Mutating a minibinder against the FMN reductase NtaB

The target is FMN reductase (NADH) NtaB from Alphaproteobacteria, possibly a single domain of it: MSRLTPFTQRELRDAFSRFATGVTVVTTRTETGPVGITANSFSSVSLDPPLVLWMPAKSSSRFAPFTECDRFAIHVMGSGQSAISNGFVKEADMFDSVQTTFAADGTPLIEDCLARFHCATHAVHDAGDHAIVVGKVLDAQHREGDPLIFAHGRYGGFAQA

The starting design is a 76-residue minibinder: SLVEELADILEDIRNIAENIVSLREALERLKGEDDEEARRYKRRKRQLIDSLSEELARKIEEAAEVLAAIAEEASQ

Backbone model:
């Protein structure tokens, strides 16, 4: 007799939310223009080769662009950048409201982020209701500052213990 | 509310369906591309489409559960 799980999706989500994360905005270019999406699923993977990952949801309207793209950028948001983060939760094209440049390959780059990883798509793996997108880092930048933190379903800040 | 939850699920269903269409269109553009790299890319797209189809089915079941809950609440 099969049983799916001993917990609800809400219970699982609540448990997940105890793990604090940074906040990112991931960007790519499509035939119709630049696209961005806010995500908290970033992880470093490898230094050699230089690999990172993030995980778009299949239920996102932006899933196809980000699983089809050859190039993308992951931007780690600083503590003062919650407005940028909030903008890309609902809107794919908030680039008029932020300082943006474009890489030679057309990738939209958001300026003045805490860190930025310009990537070539290395692999895309199926992962239930998400995909795992692995990027090979072509260029990386960072600055001083504190990260924007996400925990308990809300934004917060870093405080040294 | 249950009605707001239903609306969210229906939006997810729409987005998943649109993602399936987009990936199928990408496969059509690669018809006739047969080198090893193209074959791997097509295989990955097909796998993603299959996975999206499974997620769509799960979302339909979720919608049915919420509808049942709405009907149960209305009987009280």
């Amino acid at each position: 007799m099969s049983r799916l799980t001993p917990f609800t999706q809400r219970e699982l989500r609540d448990a997940f939310s105890r793990f604090a994360t940074g906040v990112t905005v991931v960007t790519t270019r499509t035939e119709t223009g630049p696209v961005g999406i806010t995500a908290n699923s970033f992880s470093s993977v490898s230094l050699d080769p230089p690999l990172v990952l993030w995980m778009p949801a299949k239920s996102s309207s932006r899933f196809a662009p980000f699983t089809e793209c050859d190039r993308f950028a992951i931007h780690v948001m600083g503590s003062g950048q919650s407005a940028i983060s909030n903008g890309f939760v609902k809107e794919a094209d908030m680039f008029d409201s932020v300082q943006t440049t474009f890489a030679a390959d057309g990738t939209p780059l958001i300026e003045d982020c805490l860190a930025r990883f310009h990537c070539a798509t290395h692999a895309v793996h199926d992962a239930g209701d998400h995909a795992i997108v692995v990027g090979k880092v072509l260029d990386a930048q960072h600055r001083e500052g504190d990260p924007l933190i996400f925990a308990h379903g809300r934004y917060g800040g870093f405080a040294q213990a | 509310s249950l009605v707001e939850e239903l609306a969210d699920i229906l939006e997810d269903i729409r987005n998943i369906a649109e993602n399936i269409v987009s990936l199928r269109e990408a496969l059509e553009r690669l018809k006739g591309e047969d080198d090893e790299e193209a074959r791997r890319y097509k295989r990955r797209k097909r796998q993603l489409i299959d996975s999206l189809s499974e997620e769509l089915a799960r979302k339909i079941e979720e919608a049915a559960e919420v509808l049942a809950a709405i009907a149960e609440e209305a009987s009280q």

Two binder helices cover the site. The first runs along the target's K58–S61 loop and the helix that follows, while the second reaches across that stretch to target V124, D126 and D129. All structures and outcomes here are computed, not measured. Mutations are in the binder, and each mutant is made from and compared with the running best, initially the starting design.

Is E55K harmful or helpful?

Prediction: very harmful. Binder E55, on the second helix, lies against target K58 and D129, close to the latter's like charge. Lysine might seem to relieve that repulsion, yet the mutant cannot be docked reliably. It may simply introduce a worse repulsion with target K58.

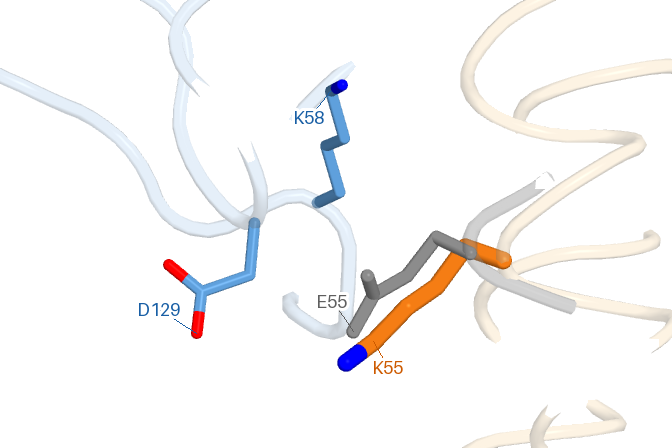
E55K near target K58 and D129, with the old side chain gray, the new one orange and target residues blue. Only one of the repeated predictions is pictured each time, with dashes for its possible hydrogen bonds; the description keeps to bonds found in a majority of the models.

Does L48A make a better or a worse binder?

Prediction: a worse binder. L48, on the binder's second helix, rests on the hydrophobic side chains of target F63 and V124. With alanine, no dependable binding mode emerges, probably because a methyl group is too short to cover this patch.

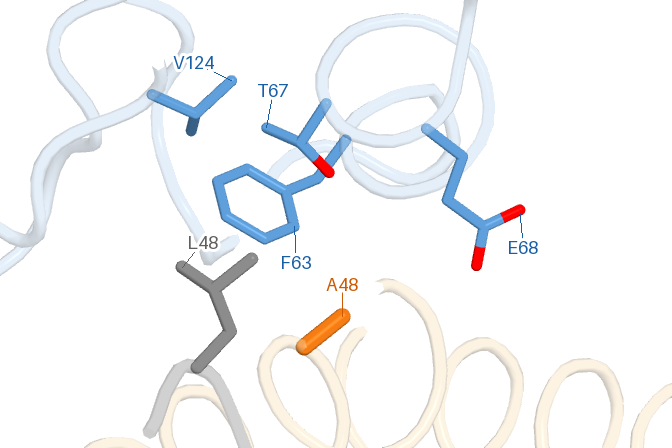
L48A with target F63, T67, E68 and V124.

What happens to binding when the binder carries D12Y/N15H?

Prediction: binding probably deteriorates sharply. On the first helix, binder D12 touches target S59, while binder N15 hydrogen-bonds to the S59 backbone and lies against S60 and S61. The mutant's placement is uncertain. Rings may fit this serine loop poorly, though either mutation could be responsible.

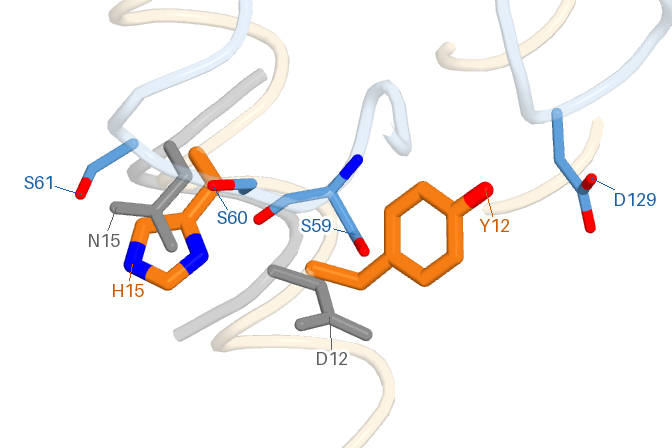
D12Y/N15H with target S59, S60, S61 and D129.

Does N19W/E62N help or harm?

Prediction: it harms greatly. Binder N19, on the first helix, hydrogen-bonds to the backbone of target K58, S60 and A64 and nestles against F63 and A64. Binder E62, on the second, hydrogen-bonds to target Q9. The model no longer settles on a complex. Tryptophan is the likelier culprit, being bulky and unable to reproduce the amide's bonds, but this pair cannot establish that.

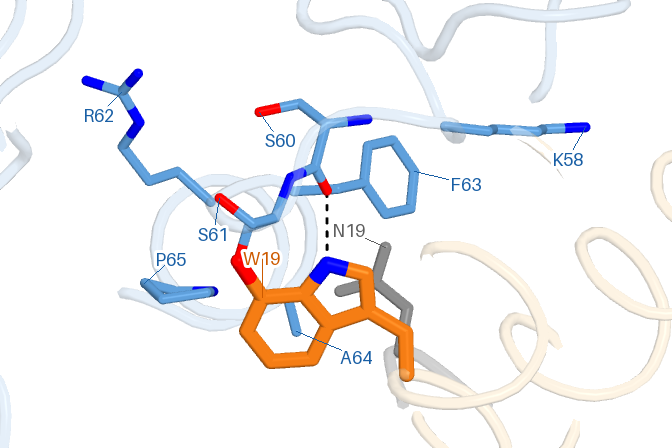
N19W beside target residues K58 through P65.

Is the binder better or worse with E55L?

Prediction: neither; it stays comparable. Leucine touches target K58 and D129 as glutamate did, without the charge. Position 55 therefore seems not to need an acid, which points to the added positive charge as the trouble with E55K. The running best keeps E55.

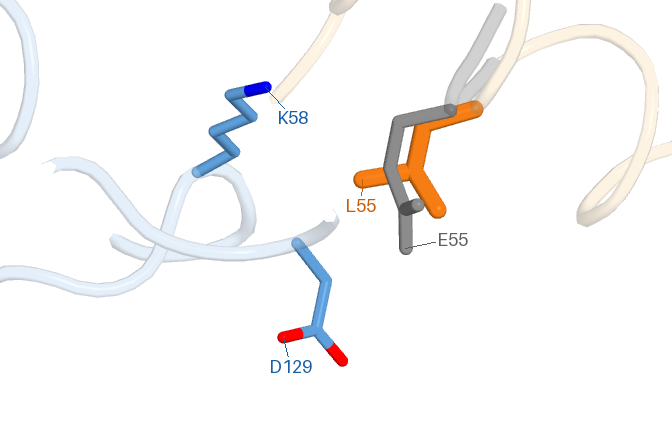
E55L with target K58 and D129.

How does binding respond to L48V/E62T?

Prediction: it probably weakens. Valine still reaches target F63 but loses V124, and threonine gives up the bond to target Q9. Binder N19 also loses its hold on target A64. The blame cannot be divided, although the result agrees with L48A in suggesting that position 48 needs leucine's reach.

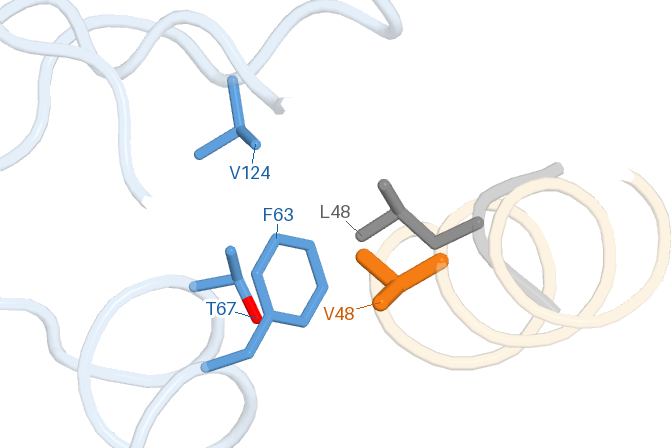
L48V with target F63, T67 and V124.

Is E61Q helpful or harmful?

Prediction: neither, apparently. Binder position 61, on the second helix, makes no lasting contact with the target as glutamate or as glutamine, so its charge seems to matter little. The mutation is not kept.

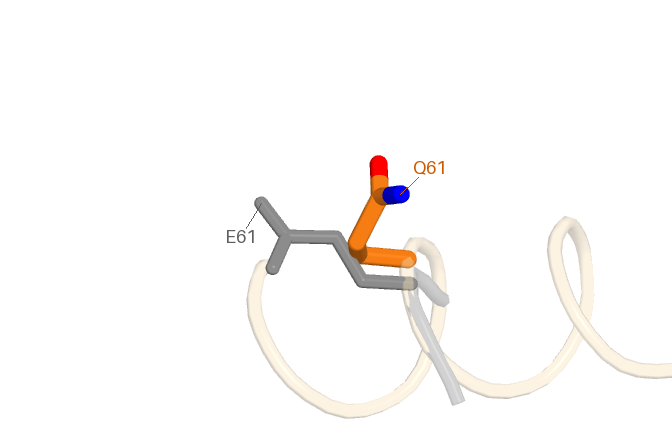
E61Q, with no target residue near enough to draw.

Does N19D leave a better or a worse binder?

Prediction: a much worse binder. The bonds from binder N19 to the target backbone give way to an uncertain placement. Aspartate is nearly the same shape as asparagine, but it is charged and cannot donate hydrogen bonds to backbone carbonyls. The amide's chemistry thus appears to matter, and not just its size.

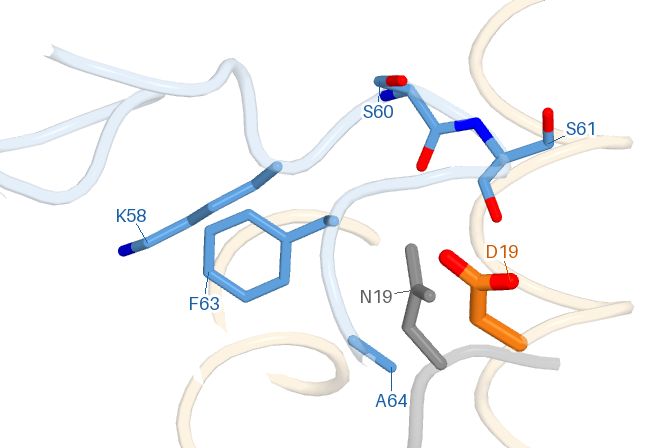
N19D with target K58, S60, S61, F63 and A64.

What does S51T/E62Q do to binding?

Prediction: binding probably deteriorates. On the second helix, threonine preserves the hydrogen bonds of binder S51 to target K58 and D126 and adds packing on K58, while binder Q62 only grazes target Q9. Binder K45 gains a salt bridge with target E68, but binder N19 loses its bond to the target K58 backbone. The lost bonds may outweigh the gains, though neither mutation is tested alone.

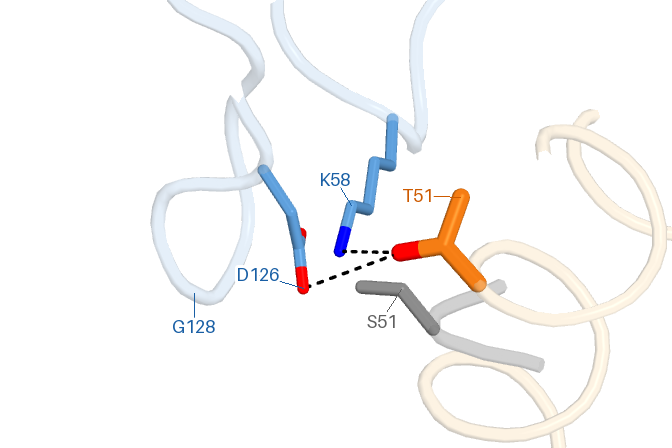
S51T with target K58, D126 and G128.

Is D12S/N15L harmful or helpful?

Prediction: strongly harmful. Both binder residues faced the target's serine loop, and the mutant has no trustworthy docked position. Leucine cannot replace the hydrogen bond from binder N15 to the target S59 backbone. That is a plausible cause, but again position 12 changes too.

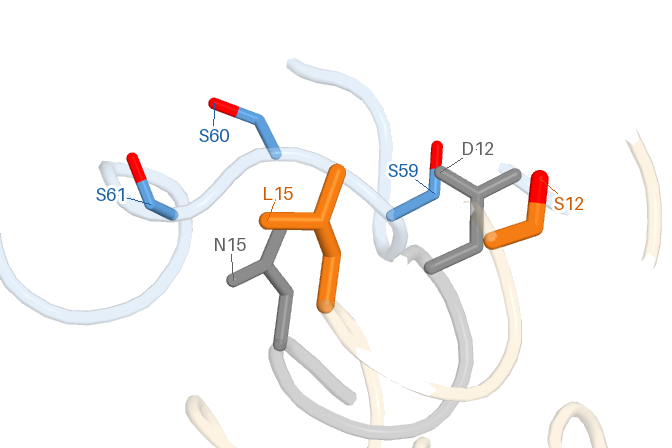
D12S/N15L with target S59, S60 and S61.

Would N19I make the binder better or worse?

Prediction: far worse. Isoleucine might seem suited to target F63 and A64, but it offers the nearby backbone no hydrogen bonds, and no convincing complex results. As with N19D, losing the amide is the likely cause.

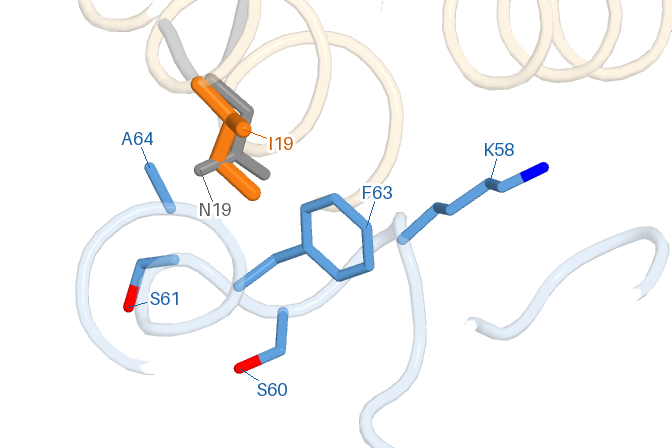
N19I laid onto the earlier design's pose, with target K58, S60, S61, F63 and A64.

What happens to binding with D12Q/A57G?

Prediction: binding probably improves. Binder Q12 touches target S59 just as aspartate did, and position 57, on the second helix, has no persistent target contact before or after. The contacts do not explain the gain or say which mutation supplies it. Both are carried into the new running best.

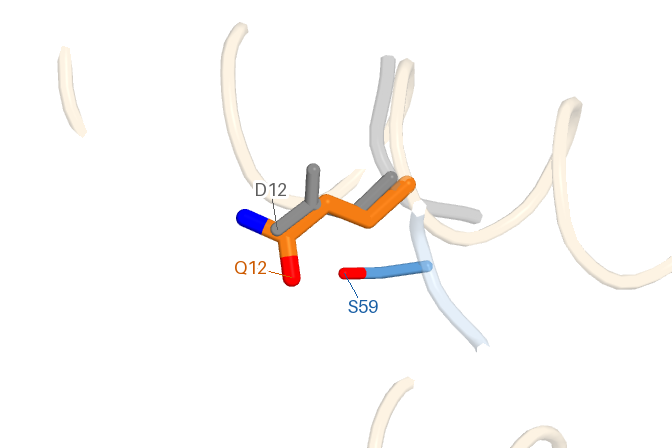
D12Q with target S59.

Does L23R harm or help?

Prediction: it harms severely. Binder L23, on the first helix, leans on target E68, so arginine looks like a chance for a salt bridge. Instead the docking becomes unreliable. Perhaps there is no room for a long, charged side chain where leucine fits.

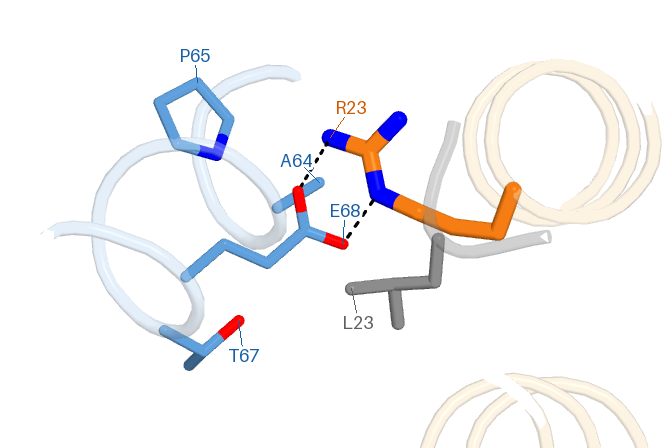
L23R with target A64, P65, T67 and E68.

Is a binder carrying K45F better or worse?

Prediction: much better. Binder K45, on the second helix, hydrogen-bonds to the target T67 backbone and lies against E68. Phenylalanine keeps only the E68 contact, but its neighbours gain: binder R44 now bonds to the T67 backbone, L48 touches T67 and A26 touches E68. The ring probably covers the nonpolar stem of E68 and helps seat the helices. K45F joins the running best.

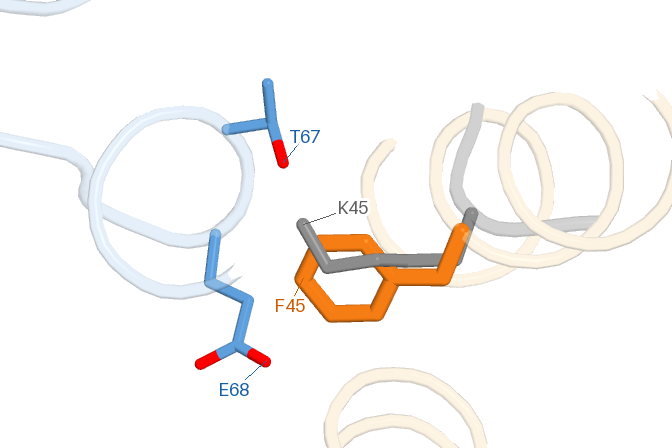
K45F with target T67 and E68.

How does binding fare with N19E/L23R?

Prediction: it probably deteriorates badly. Binder N19's bonds to the target backbone and L23's contact with target E68 are replaced by no credible binding mode. L23R has this effect alone, so the pair says little about glutamate, except that it provides no rescue.

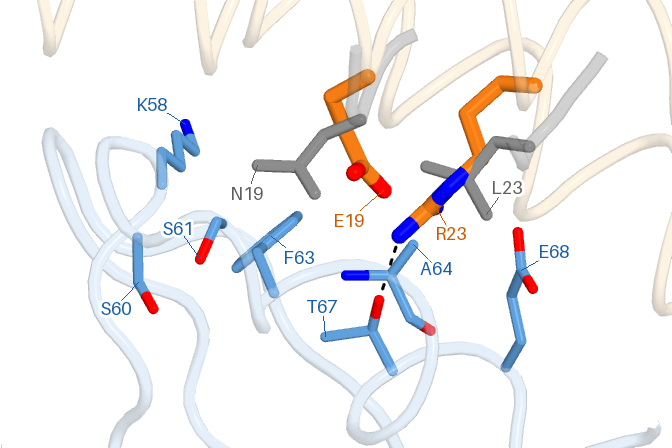
N19E/L23R with target K58, S60, S61, F63, A64, T67 and E68.

Is F45N/L48Y helpful or harmful?

Prediction: very harmful. Binder F45 covered target E68, and binder L48 lay on target F63, T67 and V124. The mutant cannot be placed with confidence. Asparagine removes the favourable ring and tyrosine may overfill leucine's space, and either could be enough.

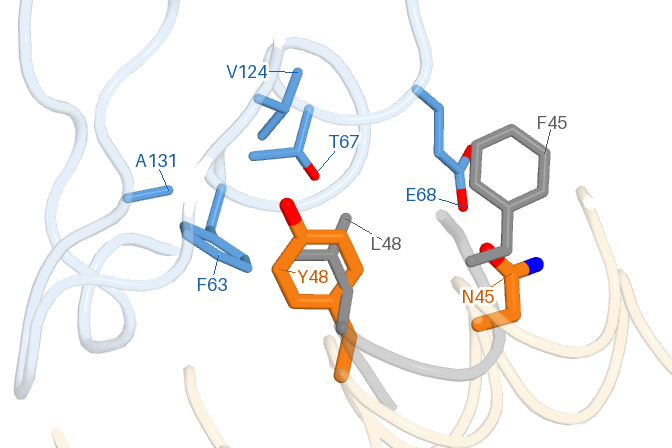
F45N/L48Y with target F63, T67, E68, V124 and A131.

Does Y41F/F45Y give a better or a worse binder?

Prediction: neither; it is about level. On the second helix, binder Y41 only brushes target E68 and D70, whereas F41 rests against D70. Binder Y45 stays on target E68 and adds a hydrogen bond to its backbone. Either ring seems acceptable at 45, unless the mutations offset each other. Neither is kept.

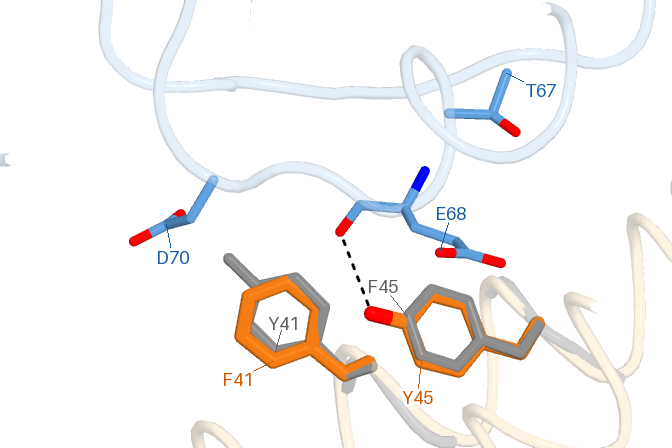
Y41F/F45Y with target T67, E68 and D70.

What becomes of binding when the binder carries S22Y?

Prediction: binding probably improves. Binder S22, on the first helix, hydrogen-bonds to target E68, whereas tyrosine spreads over target A64, P65 and E68. Binder L23 switches from E68 to A64, A26 leaves E68, and L48 leaves T67. Broad coverage of the target helix appears to outweigh these losses, and S22Y enters the running best.

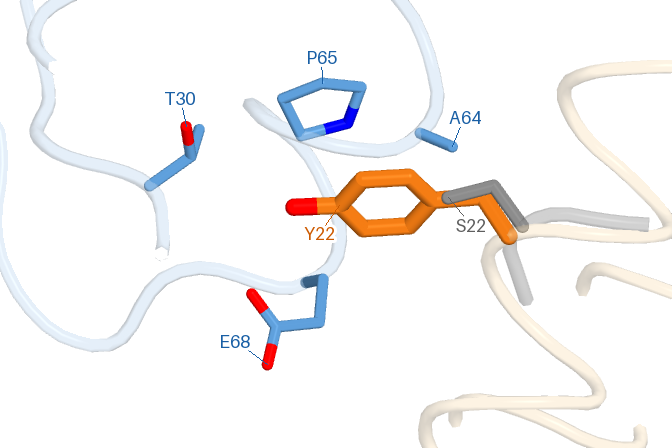
S22Y with target T30, A64, P65 and E68.

Is Y41K/S51G harmful or helpful?

Prediction: helpful, apparently. Binder Y41, which by now hydrogen-bonds to target D70, becomes a lysine that forms a salt bridge with it, although binder E37 also comes near that acid. Binder G51 loses serine's bonds to target K58 and D126 but bonds to K58 through its backbone. The salt bridge or a closer approach at glycine could explain the gain. Both mutations are kept.

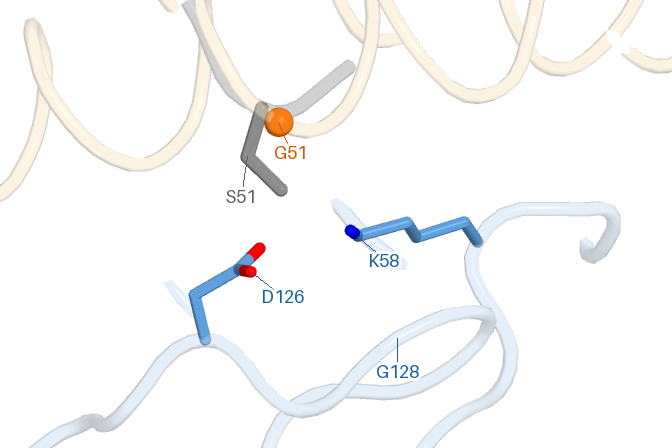
S51G with target K58, D126 and G128.

The best design overall carries D12Q/S22Y/Y41K/K45F/S51G/A57G and is predicted to bind far better than the start, with a confidently modelled interface: SLVEELADILEQIRNIAENIVYLREALERLKGEDDEEARRKKRRFRQLIDGLSEELGRKIEEAAEVLAAIAEEASQ

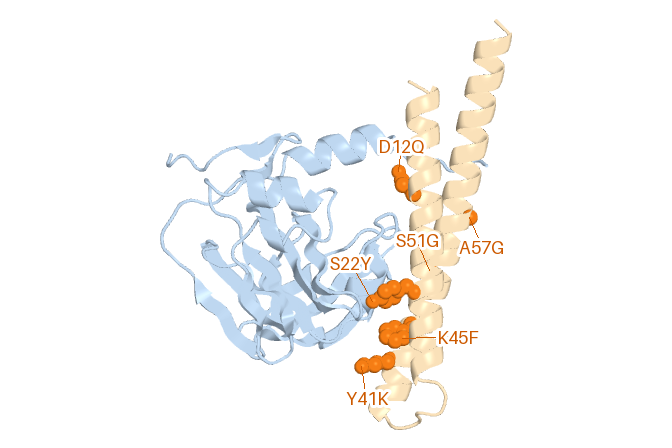
The final complex, with the target pale blue, the binder pale orange and side chains that differ from the start as orange spheres.

What does this target want from a binder? The predictions favor asparagine at binder position 19, bonding to the backbone of target K58, S60 and A64, and leucine at 48, spanning target F63 and V124. They favor aromatic rings at 22 and 45 against the target's A64–E68 stretch, with leucine retained at 23. Asparagine at 15 also looks worth keeping for the serine loop, though it is only ever changed together with position 12. Glutamine at 12 with glycine at 57, and lysine at 41 with glycine at 51, are favored as pairs.

The predictions argue against replacing the amide at 19, shortening the leucine at 48 and, less certainly, enlarging it. They also disfavor lysine at 55 and arginine at 23, so a nearby target acid is not reason enough to add a positive charge. Binder position 55 tolerates leucine and 61 tolerates glutamine, while E62 is best left alone, since every mutant that changes it does worse, albeit always alongside another mutation.